Biochemist: The surface in question belongs to mannose-6-phosphate isomerase from an archaeon, in a sequence that may be only one domain of the enzyme. The binder covers a patch of strands and neighbouring loops, rich in charged side chains with a few greasy ones between them. The two chains are these.
Target: MIAKVNVEGEVRKLDKPWSPVDLAKVNNQVIRLARLEGEFHWHKHTDEDELFYVFKGEIVIQLRDQPNIRLKEGEMAVIPKNVEHCPKSIKTSYVLLFEPFVLKTKGD
Starting binder, 71 residues: GRRAELRRERRAYRRRRGILRAEIAELRAEIADPGVSGSEREFLRANLRIVEDQLEEAEDQIARLTALLAQ

Predicted complex (target, then binder):
Amino acid sequence: MIAKVNVEGEVRKLDKPWSPVDLAKVNNQVIRLARLEGEFHWHKHTDEDELFYVFKGEIVIQLRDQPNIRLKEGEMAVIPKNVEHCPKSIKTSYVLLFEPFVLKTKGD
Amino acid sequence: GRRAELRRERRAYRRRRGILRAEIAELRAEIADPGVSGSEREFLRANLRIVEDQLEEAEDQIARLTALLAQ
Repeated sequence: MIAKVNVEGEVRKLDKPWSPVDLAKVNNQVIRLARLEGEFHWHKHTDEDELFYVFKGEIVIQLRDQPNIRLKEGEMAVIPKNVEHCPKSIKTSYVLLFEPFVLKTKGD
Repeated sequence: GRRAELRRERRAYRRRRGILRAEIAELRAEIADPGVSGSEREFLRANLRIVEDQLEEAEDQIARLTALLAQ
């Protein structure tokens, strides 16, 4: 059965920051929703690209060897595999992540 | 050896310092643009604080490594 997902409704169910939940699978990839508060840790994903799309709020993806990626509501960026990054929320934010199912949130 | 590793690490932080300085200059120019809204200016200032903190950390690391290399 094809299931519909209401992203706004899923935002209301989130209770922990930095704890993505699976919303929908597309082949071997998944769309995840996460609440972002404060600063995560520096990490990378050796074999996986990761898309960030800001559904609500404002974030910055901190990078070491290039300028930070500033994302406001409605903006997206793909962090390529093997790029060390540290997401930080400027205010409580909700992001959609599109990434391979096997990607480990905390990094490799 | 150890000295070569320390020099390599210091070069990386010096490169990062250059990137951060350029980003700060860009953010300051954007903040000074009278065409930006108040909310956009707030977003830019929040980012400026983040980059300024990153620059301070990079400068601290360069100083630490320079002192180690002077021994």
How does the starting binder sit on that patch?

Structural biologist: Two of its helices share the work. In helix 1, binder Arg16 hydrogen-bonds to the target backbone at Leu63 and Arg64, Ile19 lies against the loop Asp65-Gln66-Pro67, Glu23 reaches the backbone of Asn68, and Leu27 and Glu30 both meet Arg70, Glu30 through a salt bridge. In helix 2, Glu40 pairs with target Lys72, Phe43 covers Glu58, Arg70, Lys72 and Ile90, Ala46 touches Ile90, Asn47 rests on Arg70, Ile50 on Lys88, and Gln54 hydrogen-bonds to Gln62 and Asn68. Keep in mind that every structure and every effect on binding discussed here comes from a prediction model's scoring of the interface, not from an experiment.

Biochemist: The opening round trims a side chain in helix 1, p.Ile19Val. What happens over the loop?

Structural biologist: The change is expected to reduce affinity, so the starting design remains the incumbent. Ile19 fills space against target Asp65, Gln66 and Pro67. With Val19 the model gives no placement it trusts, so the new contacts can't be read. Valine is one carbon smaller, and probably covers the loop less fully.

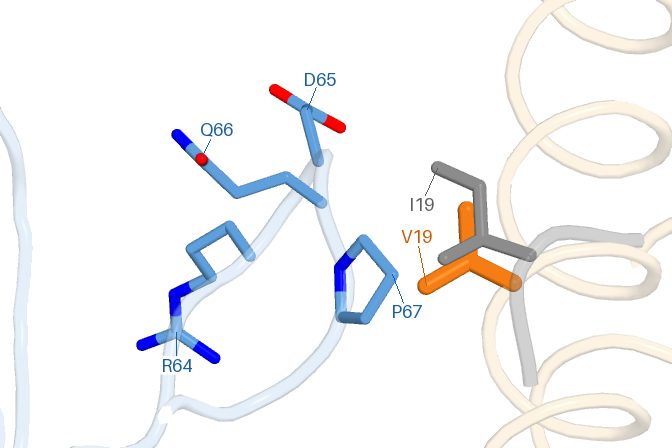
Close-up of p.Ile19Val, with the old side chain in gray, the new one in orange and target residues Arg64, Asp65, Gln66 and Pro67 in blue. Only one of the repeated predictions is pictured each time, with dashes for its possible hydrogen bonds; the description keeps to bonds found in a majority of the models.

Biochemist: Next is helix 2, where p.Gln54Thr replaces one polar side chain with another. How does it fare?

Structural biologist: It is predicted to bind worse, and the incumbent stays. Gln54 hydrogen-bonds to both Gln62 and Asn68 of the target. No reliable pose emerges for Thr54, but a likely reason is length: threonine is polar too, yet shorter, and may not reach both partners.

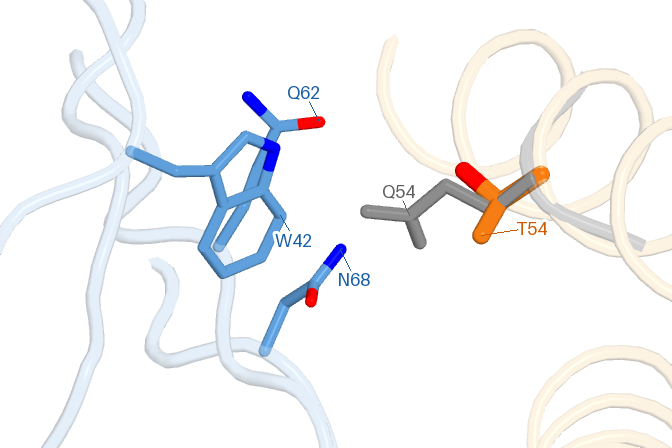
Close-up of p.Gln54Thr, laid onto the earlier design's pose, with target residues Trp42, Gln62 and Asn68.

Biochemist: Back in helix 1, p.Glu23His swaps an acid for an imidazole. Does the site accept it?

Structural biologist: The change is computed to be unfavorable, and the incumbent is kept. Glu23 sits against target Pro67, and its side chain hydrogen-bonds to the backbone of Asn68. The model is unsure where His23 goes. Histidine lacks the carboxylate that makes this hydrogen bond, which plausibly accounts for the loss.

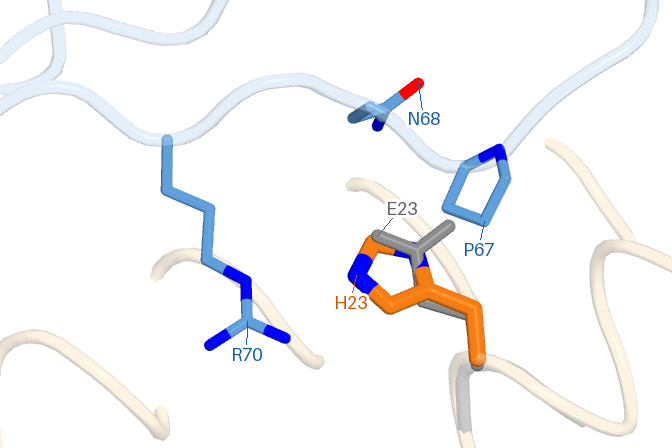
Close-up of p.Glu23His, laid onto the earlier design's pose, with target residues Pro67, Asn68 and Arg70.

Biochemist: This round makes three changes together: p.Glu23Arg and p.Glu30Val in helix 1, and p.Phe43Ser in helix 2. What is the result?

Structural biologist: The modelled interface deteriorates, and the incumbent holds. The changes put at stake Glu23's contacts with Pro67 and Asn68, Glu30's salt bridge with Arg70, and Phe43's cover over Glu58, Arg70, Lys72 and Ile90. None of the three replacements is placed with confidence. Removing two acids and an aromatic ring probably costs both charge pairing and buried surface, but the trio can't tell us which change matters most.

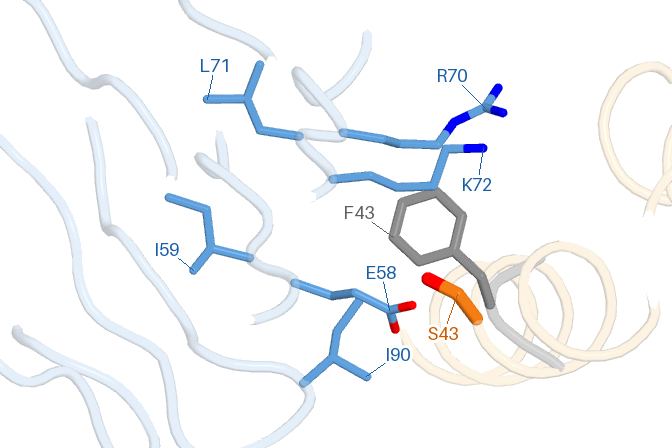
Close-up of p.Phe43Ser, laid onto the earlier design's pose, with target residues Glu58, Ile59, Arg70, Leu71, Lys72 and Ile90.

Biochemist: Consider p.Glu40Arg in helix 2, which reverses the charge facing target Lys72. What does the model say?

Structural biologist: It is predicted to be deleterious, so the incumbent doesn't move. Glu40 forms a salt bridge with Lys72. Arg40 has no dependable pose, but a positive side chain beside a lysine would be expected to repel it.

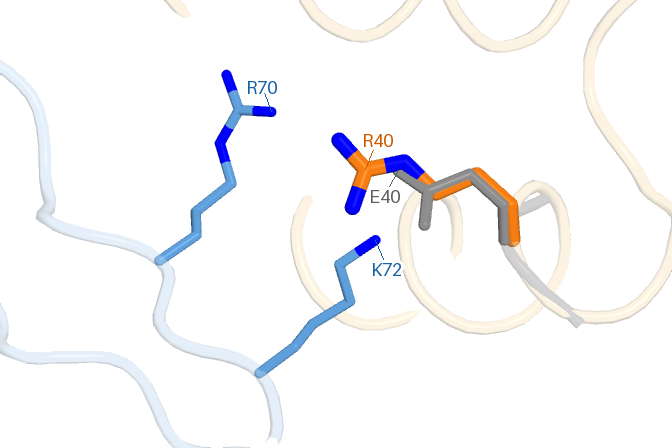
Close-up of p.Glu40Arg, laid onto the earlier design's pose, with target residues Arg70 and Lys72.

Biochemist: The same position gets a different replacement, p.Glu40Asp. The acid is kept, but it is one carbon shorter. Does that matter?

Structural biologist: Yes, it is expected to enhance affinity, and the design with Asp40 becomes the incumbent. The listed contact is the same before and after, a salt bridge with target Lys72. The contacts show that the shorter acid still pairs, but not why it comes out ahead.

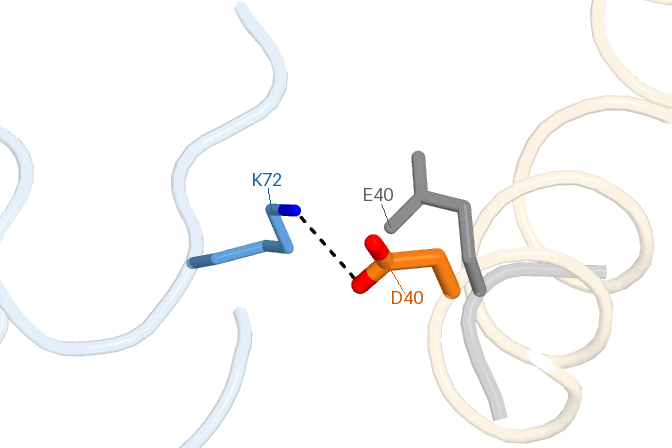
Close-up of p.Glu40Asp, with target residue Lys72.

Biochemist: With Asp40 in place, p.Asn47Val puts a branched hydrophobic residue in helix 2 where a polar amide sits against target Arg70. How does that turn out?

Structural biologist: The change is computed to be highly favorable, and the Val47 design is the new incumbent. Val47 still rests on Arg70. Elsewhere, Glu23 adds contact and a hydrogen bond with the Asn68 side chain, and Ile50 now reaches Val60. Valine probably suits this spot because it can lie against the carbon chain of the arginine without leaving a polar amide to satisfy.

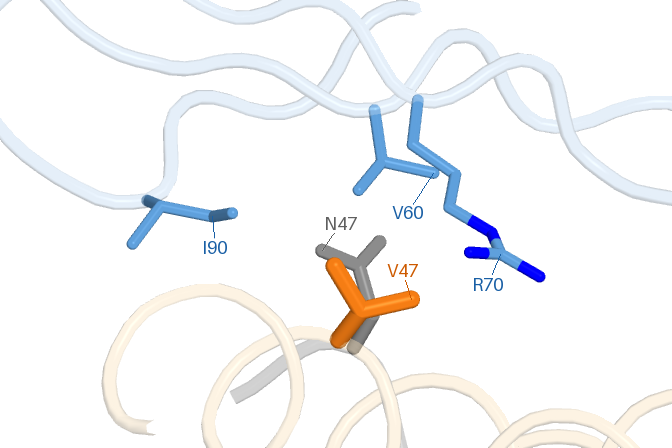
Close-up of p.Asn47Val, with target residues Val60, Arg70 and Ile90.

Biochemist: Three changes come together now: p.Arg16Val and p.Ile19Trp in helix 1, with p.Ala46Glu in helix 2. What becomes of the interface?

Structural biologist: It is predicted to bind far worse, and the incumbent is retained. Before the changes, Arg16 hydrogen-bonds to the backbone of Leu63 and Arg64, Ile19 covers Asp65, Gln66 and Pro67, and Ala46 touches Ile90. Afterwards, none of the three new side chains has a trustworthy position. Valine can't make Arg16's side-chain hydrogen bonds, which may be part of the cost, though the shares of the bulky Trp19 and the charged Glu46 remain unknown.

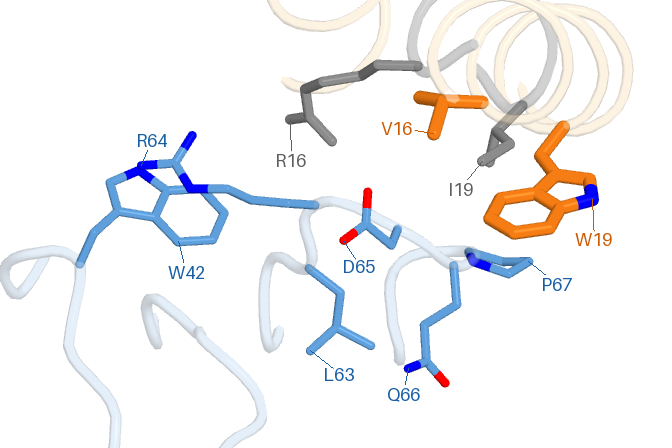
Close-up of p.Ile19Trp and p.Arg16Val, with target residues Trp42, Leu63, Arg64, Asp65, Gln66 and Pro67.

Biochemist: Another set of three: p.Glu23Thr and p.Glu26His in helix 1, and p.Val51Gln in helix 2. How do they do?

Structural biologist: The modelled interface deteriorates sharply, so the incumbent stands. Glu23 has the most to lose, since it touches Pro67 and Asn68 and hydrogen-bonds to both the backbone and the side chain of Asn68. Glu26 and Val51 only graze the target, near Arg70 and Asn68 respectively. The poses of the new residues are too uncertain to interpret. Losing the Glu23 carboxylate is a reasonable suspect, but the round doesn't isolate it.

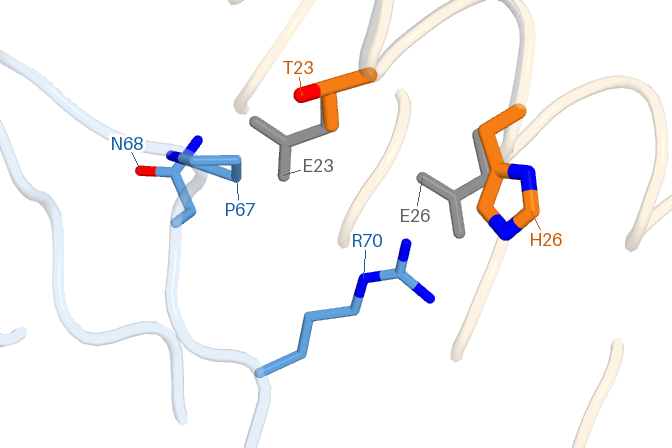
Close-up of p.Glu23Thr and p.Glu26His, laid onto the earlier design's pose, with target residues Pro67, Asn68 and Arg70.

Biochemist: Now p.Ile19Val returns, this time alongside Asp40 and Val47. Does the new background alter the verdict?

Structural biologist: No, the change is again expected to reduce affinity, and the incumbent keeps isoleucine. This time the pose is readable: Val19 stays against Gln66 and Pro67 but gives up Asp65. That fits the idea that the smaller side chain covers less of the loop.

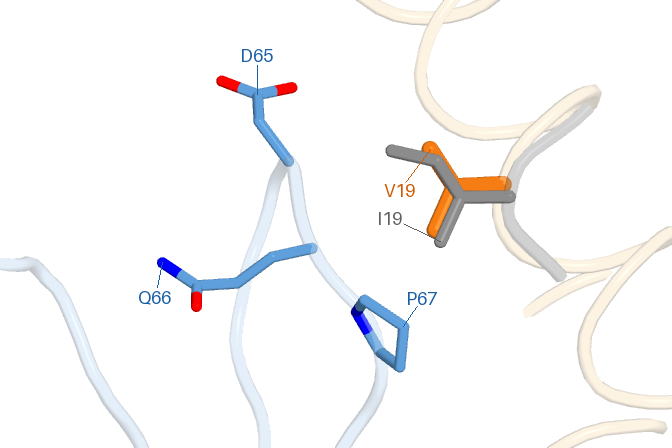
Close-up of p.Ile19Val in the later background, with target residues Asp65, Gln66 and Pro67.

Biochemist: Helix 1 takes three changes at once: p.Tyr13Glu, p.Arg16Tyr and p.Leu20Ala. What do they do together?

Structural biologist: As a set they are predicted to be beneficial, and the design carrying all three becomes the incumbent. Tyr13 has no steady contact beforehand, whereas Glu13 forms a salt bridge with target Arg64. Arg16's hydrogen bonds to the backbone of Leu63 and Arg64 give way to Tyr16 lying on Arg64. Residue 20 goes from a marginal touch on Asn68 to none. Nearby, Arg15 gains a salt bridge with Asp65 and Glu23 one with Arg70, while Glu23 leaves Pro67. The new charge pairs plausibly help, but credit can't be divided among the three changes.

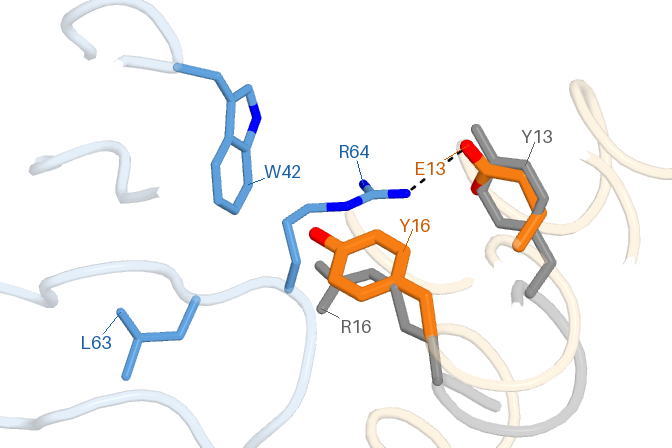
Close-up of p.Arg16Tyr and p.Tyr13Glu, with target residues Trp42, Leu63 and Arg64.

Biochemist: Another triple follows: p.Glu13Phe, p.Tyr16Arg and p.Asp40Glu. How does the model rate it?

Structural biologist: It is computed to be strongly unfavorable, and the incumbent remains. Phe13 makes no steady contact, so the salt bridge between Glu13 and Arg64 is gone. Arg16 hydrogen-bonds to the backbone of Arg64 and pairs with Asp65, but it also places a positive charge close to that of Arg64, a likely source of strain. Glu40 keeps the salt bridge with Lys72, and Val47 loses its contact with Val60. The round doesn't separate these effects.

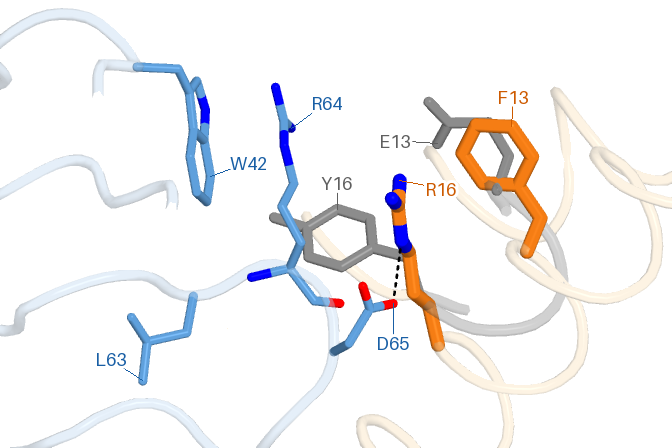
Close-up of p.Tyr16Arg and p.Glu13Phe, with target residues Trp42, Leu63, Arg64 and Asp65.

Biochemist: Turn to Leu27 in helix 1, which lies against target Arg70. What does p.Leu27Val do?

Structural biologist: It is predicted to be roughly neutral, so the incumbent isn't replaced. Val27 only skims Arg70, as might be expected of a shorter side chain. The model also loses the salt bridge between Arg15 and Asp65 and the contact between Val47 and Val60. The contacts alone don't explain why these losses leave the prediction nearly unchanged.

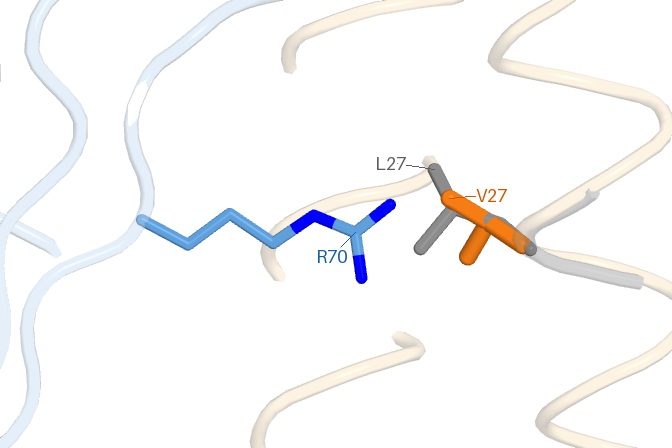
Close-up of p.Leu27Val, with target residue Arg70.

Biochemist: And p.Leu27Met, a longer and more flexible hydrophobic residue at the same place?

Structural biologist: This one is predicted to bind worse, and Leu27 stays in the incumbent. Met27, like Val27, has only a fleeting contact with Arg70, so that alone can't account for the difference. Here, though, Glu23 also loses its salt bridge with Arg70, and that lost charge pair may be what tips the balance.

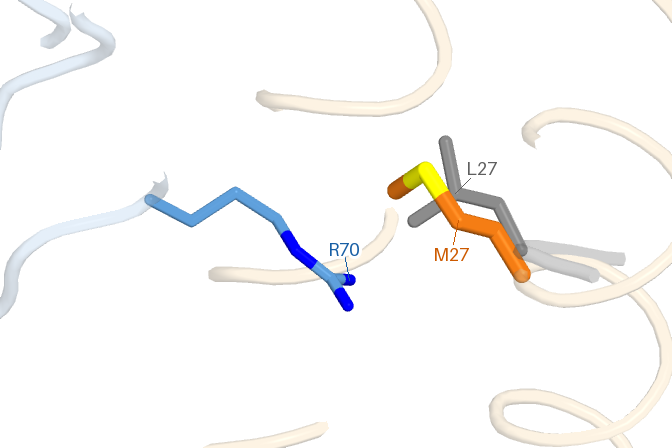
Close-up of p.Leu27Met, with target residue Arg70.

Biochemist: Three changes again, all in helix 1: p.Glu13Pro, p.Arg15Gln and p.Ile19Leu. What follows?

Structural biologist: The set is expected to reduce affinity greatly, and the incumbent is unchanged. It removes the charges behind two salt bridges, Glu13 with Arg64 and Arg15 with Asp65, and it reshapes the side chain over Asp65, Gln66 and Pro67. No new pose is reliable. Proline also tends to disrupt a helix, which could disturb everything around it, but the individual contributions can't be told apart.

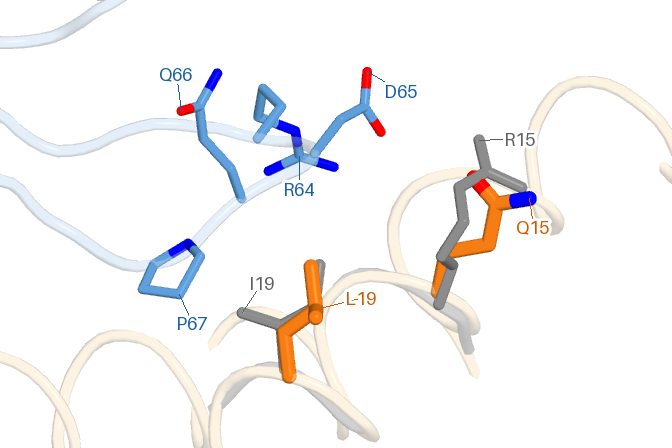
Close-up of p.Ile19Leu and p.Arg15Gln, laid onto the earlier design's pose, with target residues Arg64, Asp65, Gln66 and Pro67.

Biochemist: In helix 2, p.Phe43Tyr keeps the ring and adds a hydroxyl. Is that tolerated?

Structural biologist: It is predicted to be severely deleterious, so Phe43 stays in the incumbent. The phenylalanine covers Glu58, Arg70, Lys72 and Ile90. Tyr43 has no settled position in the model. Since the ring is retained, the added polar hydroxyl is the likely problem, perhaps because it has no comfortable place in this contact.

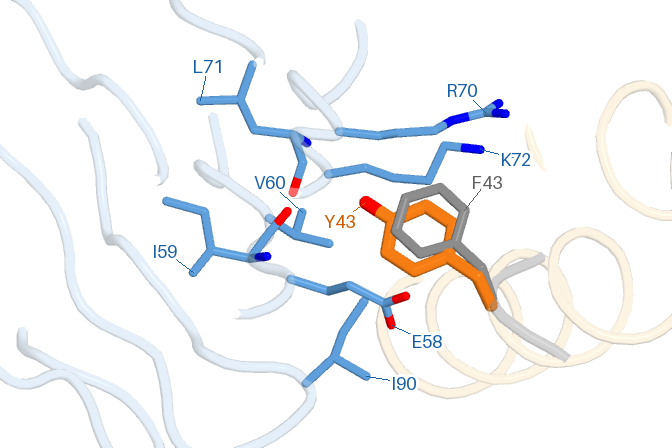
Close-up of p.Phe43Tyr, laid onto the earlier design's pose, with target residues Glu58, Ile59, Val60, Arg70, Leu71, Lys72 and Ile90.

Biochemist: Helix 2 now takes p.Asp40Gln, p.Phe43Glu and p.Ile50Gln together. What is the outcome?

Structural biologist: The modelled interface is much poorer, and the incumbent carries on. Asp40 pairs with Lys72, Phe43 covers its four target residues, and Ile50 touches Val60 and Lys88. The replacements can't be placed confidently. Together they remove one charge and two hydrophobic side chains, a plausible reason for the drop, with no way to rank the three.

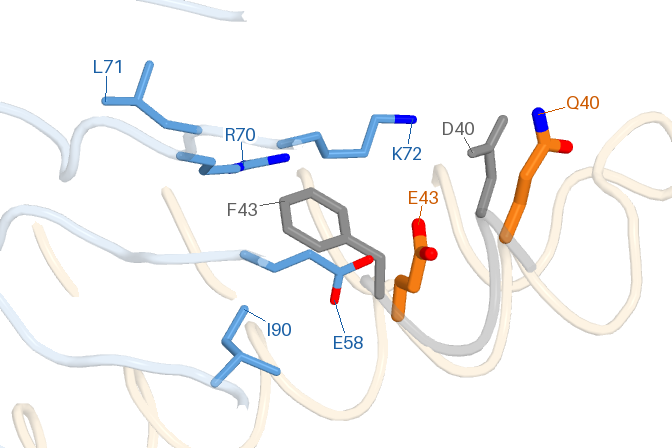
Close-up of p.Phe43Glu and p.Asp40Gln, laid onto the earlier design's pose, with target residues Glu58, Arg70, Leu71, Lys72 and Ile90.

Biochemist: The next combination is p.Tyr16Arg, p.Phe43Tyr and p.Gln54Ser. How does it compare?

Structural biologist: It is computed to be far less favorable than the incumbent, which stays. Tyr16 lies on Arg64, Phe43 covers the Arg70 and Lys72 region, and Gln54 hydrogen-bonds to Gln62 and Asn68. The new poses are all doubtful. Since p.Phe43Tyr alone is predicted to do great harm, it may well contribute here, but the other two shares stay open.

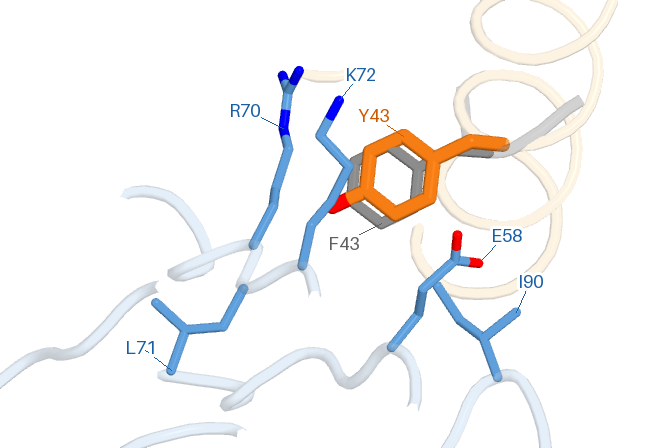
Close-up of p.Phe43Tyr from the triple change, laid onto the earlier design's pose, with target residues Glu58, Arg70, Leu71, Lys72 and Ile90.

Biochemist: Then p.Tyr16Glu, on its own, sets an acid near target Arg64. Does the opposite charge make up for the ring?

Structural biologist: It doesn't: the change is predicted to bind far worse, and Tyr16 is kept. The ring rests on Arg64, while Glu16 has no confident placement. The likely lesson is that the tyrosine's broad aromatic surface counts for more here than an added negative charge.

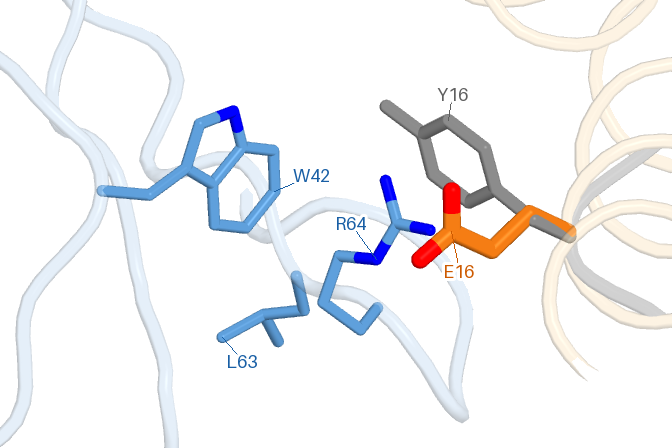
Close-up of p.Tyr16Glu, laid onto the earlier design's pose, with target residues Trp42, Leu63 and Arg64.

Biochemist: So which design stands at the end?

Structural biologist: The incumbent with Glu13, Tyr16, Ala20, Asp40 and Val47 is the overall best, and is predicted to bind far better than the starting design.
Final binder: GRRAELRRERRAERRYRGIARAEIAELRAEIADPGVSGSDREFLRAVLRIVEDQLEEAEDQIARLTALLAQ

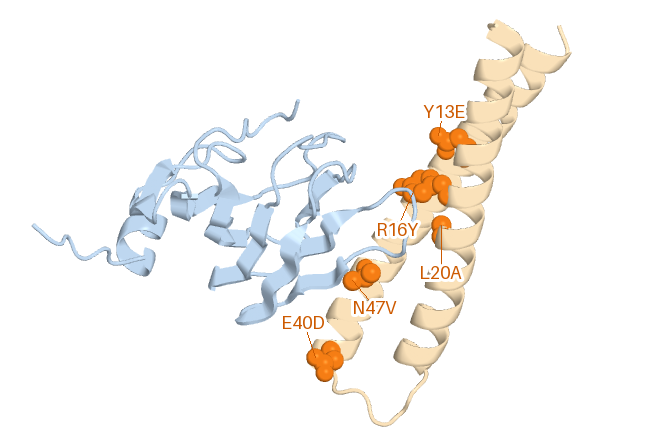
The whole final complex, with the target in pale blue, the binder in pale orange and the side chains that differ from the start as orange spheres.

Biochemist: What, then, does this target want from a binder?

Structural biologist: The predictions favor hydrophobic side chains of the right size between well-placed charges. Phe43 is central to helix 2: even tyrosine is predicted to cost a great deal. Val47 suits the surface of Arg70 and Val60 better than asparagine. Ile19 fits the 65 to 67 loop, and valine is predicted to be worse there in both backgrounds. Position 27 is more forgiving, with valine about neutral but methionine worse. Ile50 looks worth keeping, though it is tested only in combination.

Biochemist: And the charged and polar positions?

Structural biologist: Target Lys72 calls for an acid at position 40, with aspartate favored over glutamate and arginine unfavorable. Glu23 serves Asn68 and Arg70, and histidine is a poor substitute. Glu30 also pairs with Arg70, but it is tested only within a triple. Gln54 seems to need its length to reach Gln62 and Asn68. At Arg64, Tyr16 is clearly preferred to glutamate. Its advantage over arginine is less certain, because those comparisons always include other changes. The same caution applies to Glu13 and Arg15, whose salt bridges with Arg64 and Asp65 look useful but are never tested singly.

Biochemist: What should a designer avoid?

Structural biologist: The predictions advise against positive charge facing Lys72, a polar group added to the Phe43 ring, and shortened side chains at positions 19 and 54. They also show that a matching charge isn't enough by itself, as Glu16 beside Arg64 illustrates.